# Mutating a helical minibinder against magnesium-dependent phosphatase-1

The starting design is a 74-residue minibinder that lays its third helix across a loop-rich surface of its target, magnesium-dependent phosphatase-1 from Tuberaceae. All structures and outcomes here are computed predictions, and none has been confirmed by experiment.

Target sequence, possibly one domain of the protein: MDPPKTLTDTHPLPKLIIFDLDFTLWPYWIDTHAIPPLRLPPPPPPPPPPPSSPLPTLLDATNTPLPLYPATLPLLAHLASASGVRLAVASRTHTPALALQALDLYNVRQYFDYLEIYPGSKTRHMHRLREKSGVEFRDMLFFDDERRNRDVCGLGVWFVLVGERGVGGGLFDRGVRGWRGGVGVAGAEEGKEVVEVVEVGLI

Starting design: NEEHPRIAKALFAAVAADPNEELLDAIKDIHADLLEQVKNADSDEEAESLQIFADDVEDVVFYAMRRIEFVREQ

The two are predicted to dock like this:
């Protein structure tokens, strides 16, 4: 996956980029679909399969595969390499320890500067993120698959609704360009995608 | 109130141990009662505290619905 264009176009980026987990980074509810303990799959037997398209996957106690969305790992790797951007998780899962274990096993936990994982309204998570990071709400861009979590827009946080394919470079770029339009800086995107993102952020 | 988070956690644990429709219905009734208490609160501070608790209980309702469906399909 090529880097998202907004990471390389030299226009402003949000100071804090925040991701939900369930149906945002991975296509399951960890408190519902995963039976602990989690583990890495065994290495494939020789000869190893072609490396052309393996999804990063865990196994649960019943050997159910728990994959990441295809773009999750390359997107996070690009964001972690970008200067001037910090990363966070905001998740309302009822099994925070299991979610942290999954992030460790996927080897993505170290990409995040902040992990806010506990039940309750995501406005609670955003307040804690501001307190810990010093980043103002208007400089936060939040990706989440659930419309009910757009209540964070009342704080000034920019909300991007994640579709059934999870995160990806295109969605990330649309989110950043929408944020740029909302704060009045260069590199903005015009059109109904910008309006939809901004209008959700303002309710 | 320290009691509210303890109660929400206990409701979650009960659903996790035995997801069933009777428990789901009971938690829905608790949520509805909490929303009525918000309306009848004596102060804005009390209303906000009760709303936070109601939201936490509603999360348990959504969890229960997902768990019941998942277990039924096993």

Along helix 3, binder D56 forms a salt bridge with target R124, while binder D59 pairs with target R92 and R148 and rests against H94. The binder's F62 lies against target R148, and its Y63 against target D31. Binder R66 touches target W29 and T32, making a salt bridge with D31 and a hydrogen bond to T32. Farther along, binder R67 and F70 meet target T32 and H33, respectively. Helix 1 contributes F12, which leans on target H94.

Every mutation is in the binder. Each design is made from and compared with the incumbent, the best design so far.

## R72K

Exchanging arginine for lysine in R72K is predicted to be harmless, with no clear gain, so the starting design remains the incumbent. Although this position is on helix 3, neither side chain makes lasting contact with the target. Keeping the charge at such a site probably leaves the interface undisturbed.

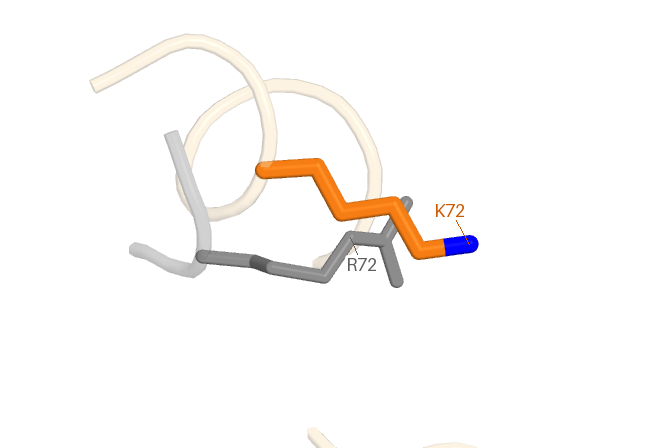
R72K, with the old side chain gray and the new one orange; target residues, blue in these close-ups, are too distant to appear here. Only one of the repeated predictions is pictured each time, with dashes for its possible hydrogen bonds; a bond that most other predictions lack is treated as absent in the text.

## D59W

The D59W design is predicted to bind far more weakly and is dropped. Aspartate pairs with target R92 and R148, whereas the tryptophan variant cannot be placed reliably on the target. A large neutral ring cannot replace those salt bridges and may also crowd the site.

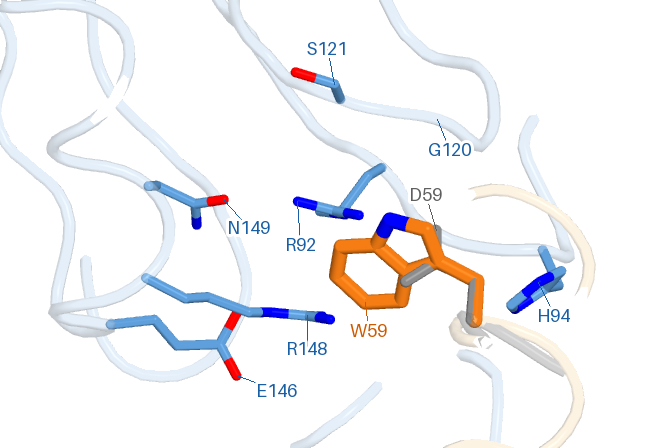
D59W laid onto the incumbent's pose, among target residues including R92, H94 and R148.

## Y63K

Y63K is expected to reduce affinity sharply, so tyrosine stays. Its ring rests on target D31, and with lysine no dependable binding arrangement emerges. A positive charge beside an aspartate looks attractive on paper, but the ring's broad packing surface seems to matter more.

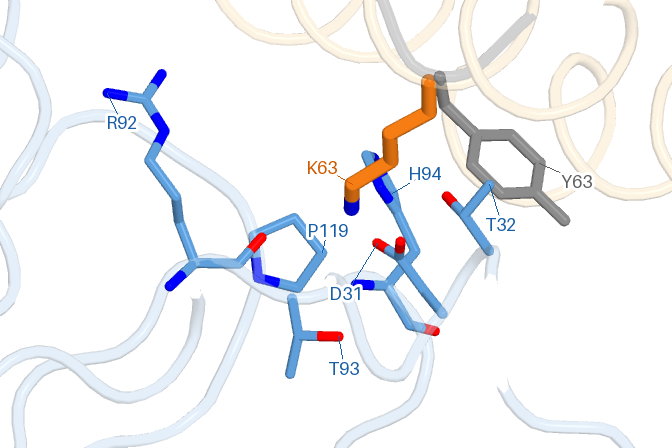
Y63K superimposed on the incumbent's pose, near target D31, T32, R92 and H94.

## D56W/D59W

The double mutation D56W/D59W is predicted to be very harmful and is not kept. It removes the acids that pair with target R124, R92 and R148, leaving the binder's placement uncertain. Since D59W alone already brings a large predicted loss, this design says little about position 56.

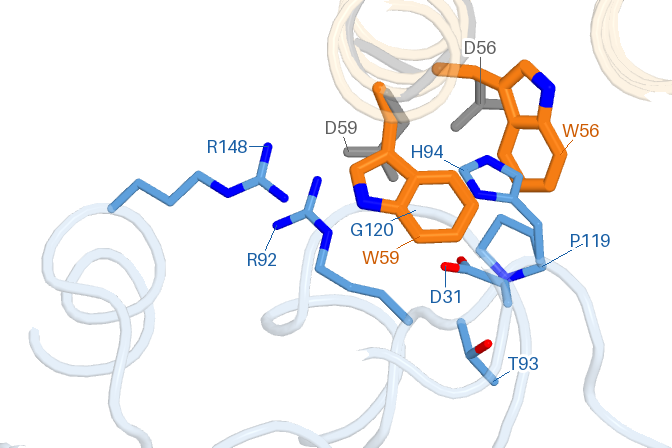
D56W/D59W laid onto the incumbent's pose, with target R92, H94, P119 and R148 among the residues drawn.

## F70Q

With F70Q, the design is predicted to bind more weakly, and the incumbent stands. Phenylalanine lies against target H33, while glutamine's contacts cannot be assigned with confidence. A flexible, polar amide is probably a poor substitute for a flat ring beside the histidine.

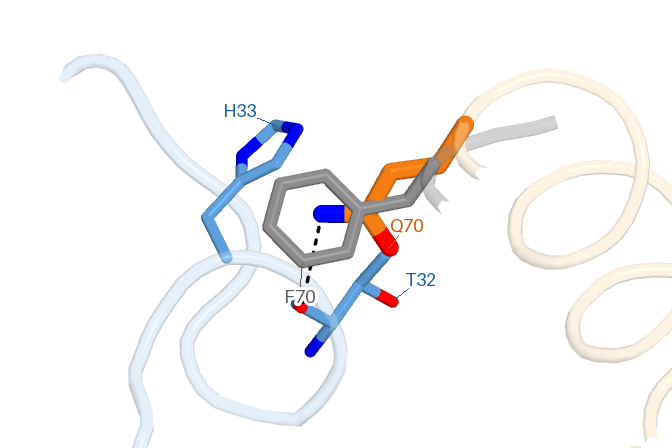
F70Q beside target T32 and H33.

## Y63I

Isoleucine at position 63 is expected to reduce affinity, so Y63I is set aside. The ring that meets target D31 is gone, and the modelled complex becomes uncertain. The loss is smaller than with lysine, suggesting that a nonpolar side chain is better tolerated but still lacks tyrosine's fit.

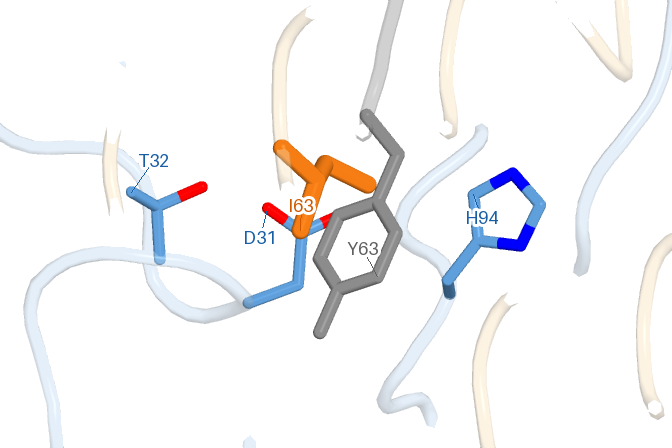
Y63I with target D31, T32 and H94.

## A8V/E21D

The A8V/E21D design is predicted to bind more tightly and becomes the incumbent. Position 8 on helix 1 gains nonpolar bulk, and the acid at position 21 on helix 2 becomes shorter. Neither holds a contact with the target before or after, so direct contacts do not explain the gain, and neither mutation can be credited alone.

The modelled interface does shift. Binder F12 now also reaches target P119, and binder Y63 adds target H94. Binder D59 trades its contact with H94 for a hydrogen bond to the backbone of target G120. A small adjustment in how the helices sit is one possible cause.

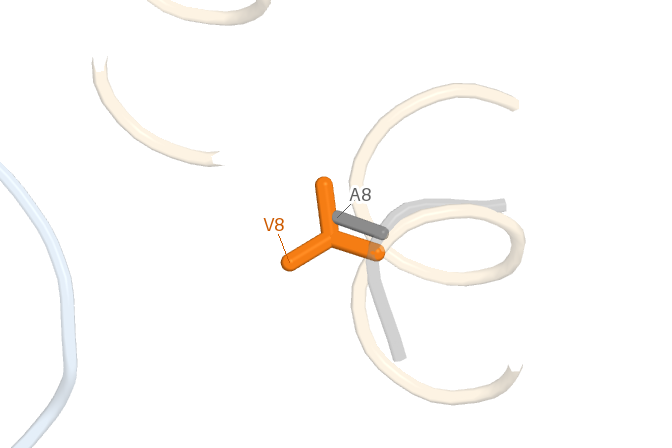
A8V, with no target residue near enough to be drawn.

## F12T/R66I

Together, F12T/R66I are expected to reduce affinity greatly, and neither is retained. In the incumbent, F12 sits against target H94 and P119, while R66 combines packing against target W29, a salt bridge with D31 and a hydrogen bond to T32. The variant has no trustworthy placement. Threonine offers less surface than phenylalanine, and isoleucine's side chain can make neither polar interaction, so either mutation or both could be responsible.

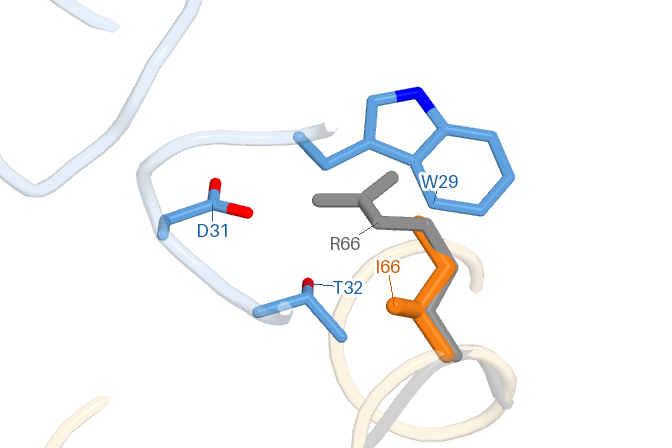
R66I overlaid on the incumbent's pose, beside target W29, D31 and T32.

## R66K

The charge-preserving R66K is predicted to be harmful, so arginine remains. Whether lysine keeps the contacts with target W29, D31 and T32 is unclear, because the complex is poorly defined. Charge alone appears insufficient: arginine's flat guanidinium group can pack and donate hydrogen bonds in a geometry that lysine's amine cannot copy.

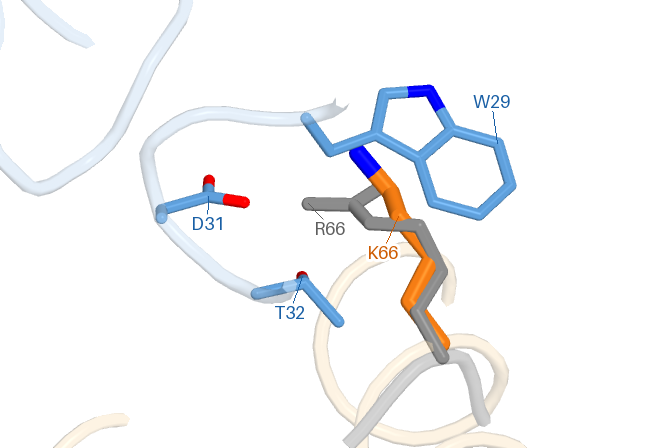
R66K next to target W29, D31 and T32.

## D55K/D59Q

Much weaker binding is predicted for D55K/D59Q, which is discarded. Binder D55 only grazes target R92 and S121, whereas D59 engages R92, R148 and the G120 backbone. The new contacts are unresolved. Glutamine gives up the salt bridges and lysine brings positive charge toward the arginines, both plausible costs that this design cannot separate.

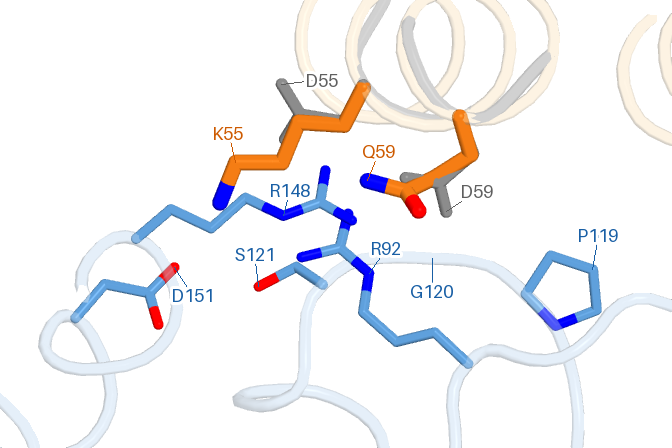
D55K/D59Q laid onto the incumbent's pose, near target R92, G120, S121 and R148.

## D59W on the A8V/E21D background

Made in the current incumbent, D59W is again predicted to be very harmful and is rejected. The carboxylate that meets target R92, R148 and G120 is removed, and no convincing complex results. The background mutations apparently do not relieve the dependence on this aspartate.

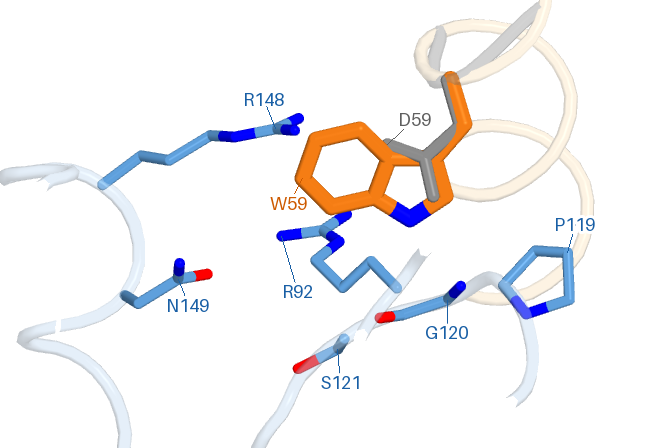
D59W superimposed on the A8V/E21D pose, with target R92, P119, G120 and R148 nearby.

## D59E

Lengthening the acid through D59E is expected to reduce affinity severely, and aspartate is kept. Glutamate preserves the charge, yet the binder no longer finds a well-defined position. One extra methylene may carry the carboxylate past the spot where it can meet target R92, R148 and the G120 backbone together. Even a conservative mutation can be costly when a side chain has several partners.

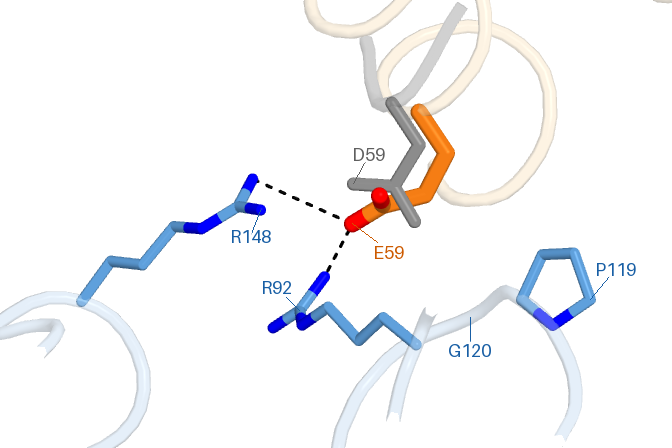
D59E among target R92, P119, G120 and R148.

## D55Y/D59A

The D55Y/D59A design is predicted to bind much more weakly and goes no further. Tyrosine replaces an acid that brushes target R92 and S121, and alanine removes the group that bridges R92 and R148. The resulting arrangement is too uncertain to interpret. Given the single mutations at position 59, losing that aspartate could suffice, leaving tyrosine's effect unknown.

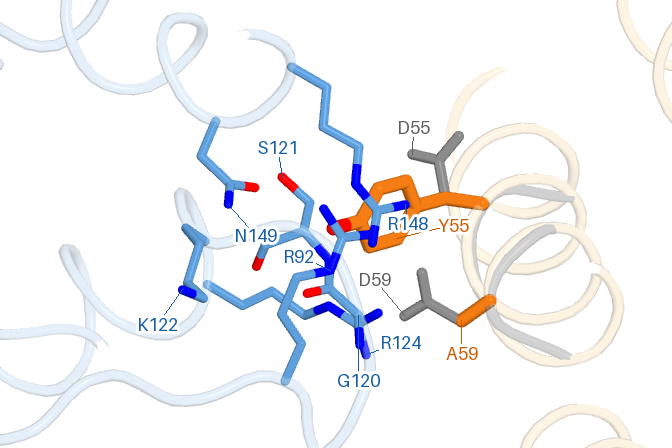
D55Y/D59A overlaid on the incumbent's pose, with target residues including R92, S121, R124 and R148.

## Y63W

Enlarging the ring with Y63W is predicted to be harmful, leaving the incumbent unchanged. Tyrosine fits against target D31 and H94, while tryptophan yields no reliable set of contacts. Taken with lysine and isoleucine, this suggests a preference for tyrosine's particular shape, and perhaps its hydroxyl, beyond aromatic character alone.

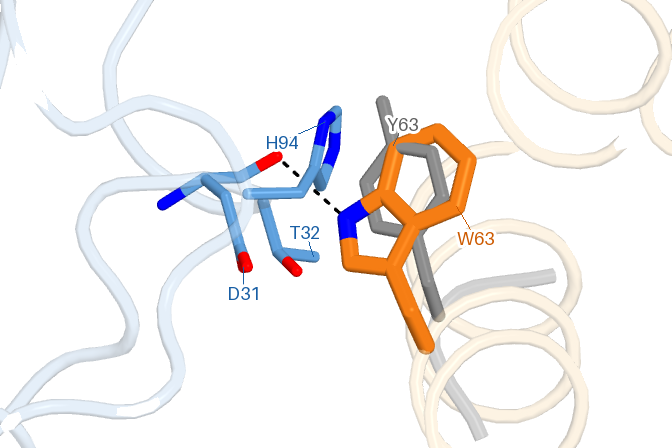
Y63W beside target D31, T32 and H94.

## D56Q

Replacing the acid with a longer, neutral amide in D56Q is expected to enhance affinity greatly, and this design becomes the incumbent. The salt bridge with target R124 disappears. Instead, Q56 rests against target P119, and neighbouring binder D55 gains packing against target G120. A closer fit to this loop may be worth more than the charge pair, since salt bridges must offset the cost of taking charged groups out of water.

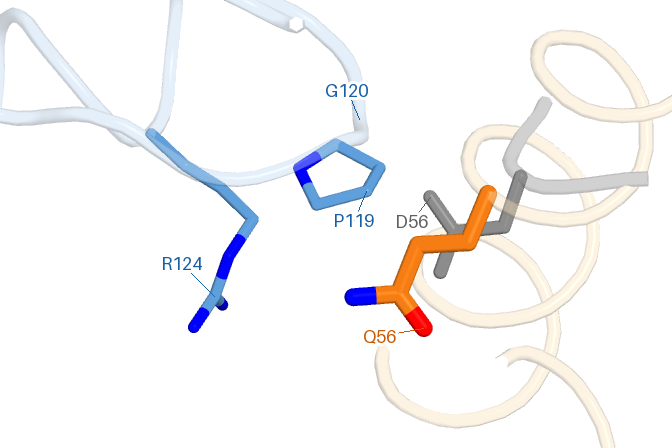
D56Q with target P119, G120 and R124.

## A8V/E21D/D56Q and what the target wants

The best design overall carries A8V/E21D/D56Q. It is predicted to bind far more tightly than the starting design, and its interface is modelled with confidence.

Final design: NEEHPRIVKALFAAVAADPNDELLDAIKDIHADLLEQVKNADSDEEAESLQIFADQVEDVVFYAMRRIEFVREQ

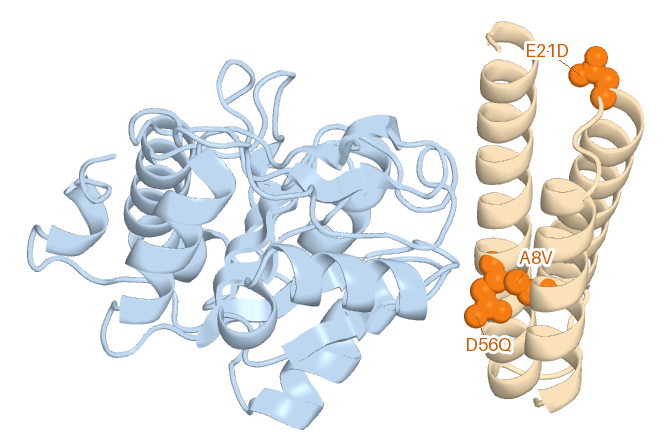
The whole final complex, with the target pale blue, the binder pale orange and the side chains of A8V/E21D/D56Q as orange spheres.

The predictions favor a helix that presents aspartate at binder position 59 to target R92, R148 and the G120 backbone. Along the target loop from W29 to H33, they favor tyrosine at 63, arginine at 66 and phenylalanine at 70. In the final model, binder Y63 also forms a hydrogen bond to the backbone of target D31. At position 56, glutamine against target P119 is preferred to aspartate paired with R124.

Binder V8 and D21 are favored as a pair, despite making no lasting target contact. Further packing comes from binder F12 on target H94 and P119, I52 on R124, D55 on G120 and S121, F62 on R148, and R67 on T32, though no single mutation tests what these positions need.

The predictions argue most strongly against replacing binder D59 or putting lysine at 63, and also against isoleucine or tryptophan at 63 and glutamine at 70. Matching charge is not enough either: both D59E and R66K are disfavored, suggesting that this surface selects for side-chain length and shape as well.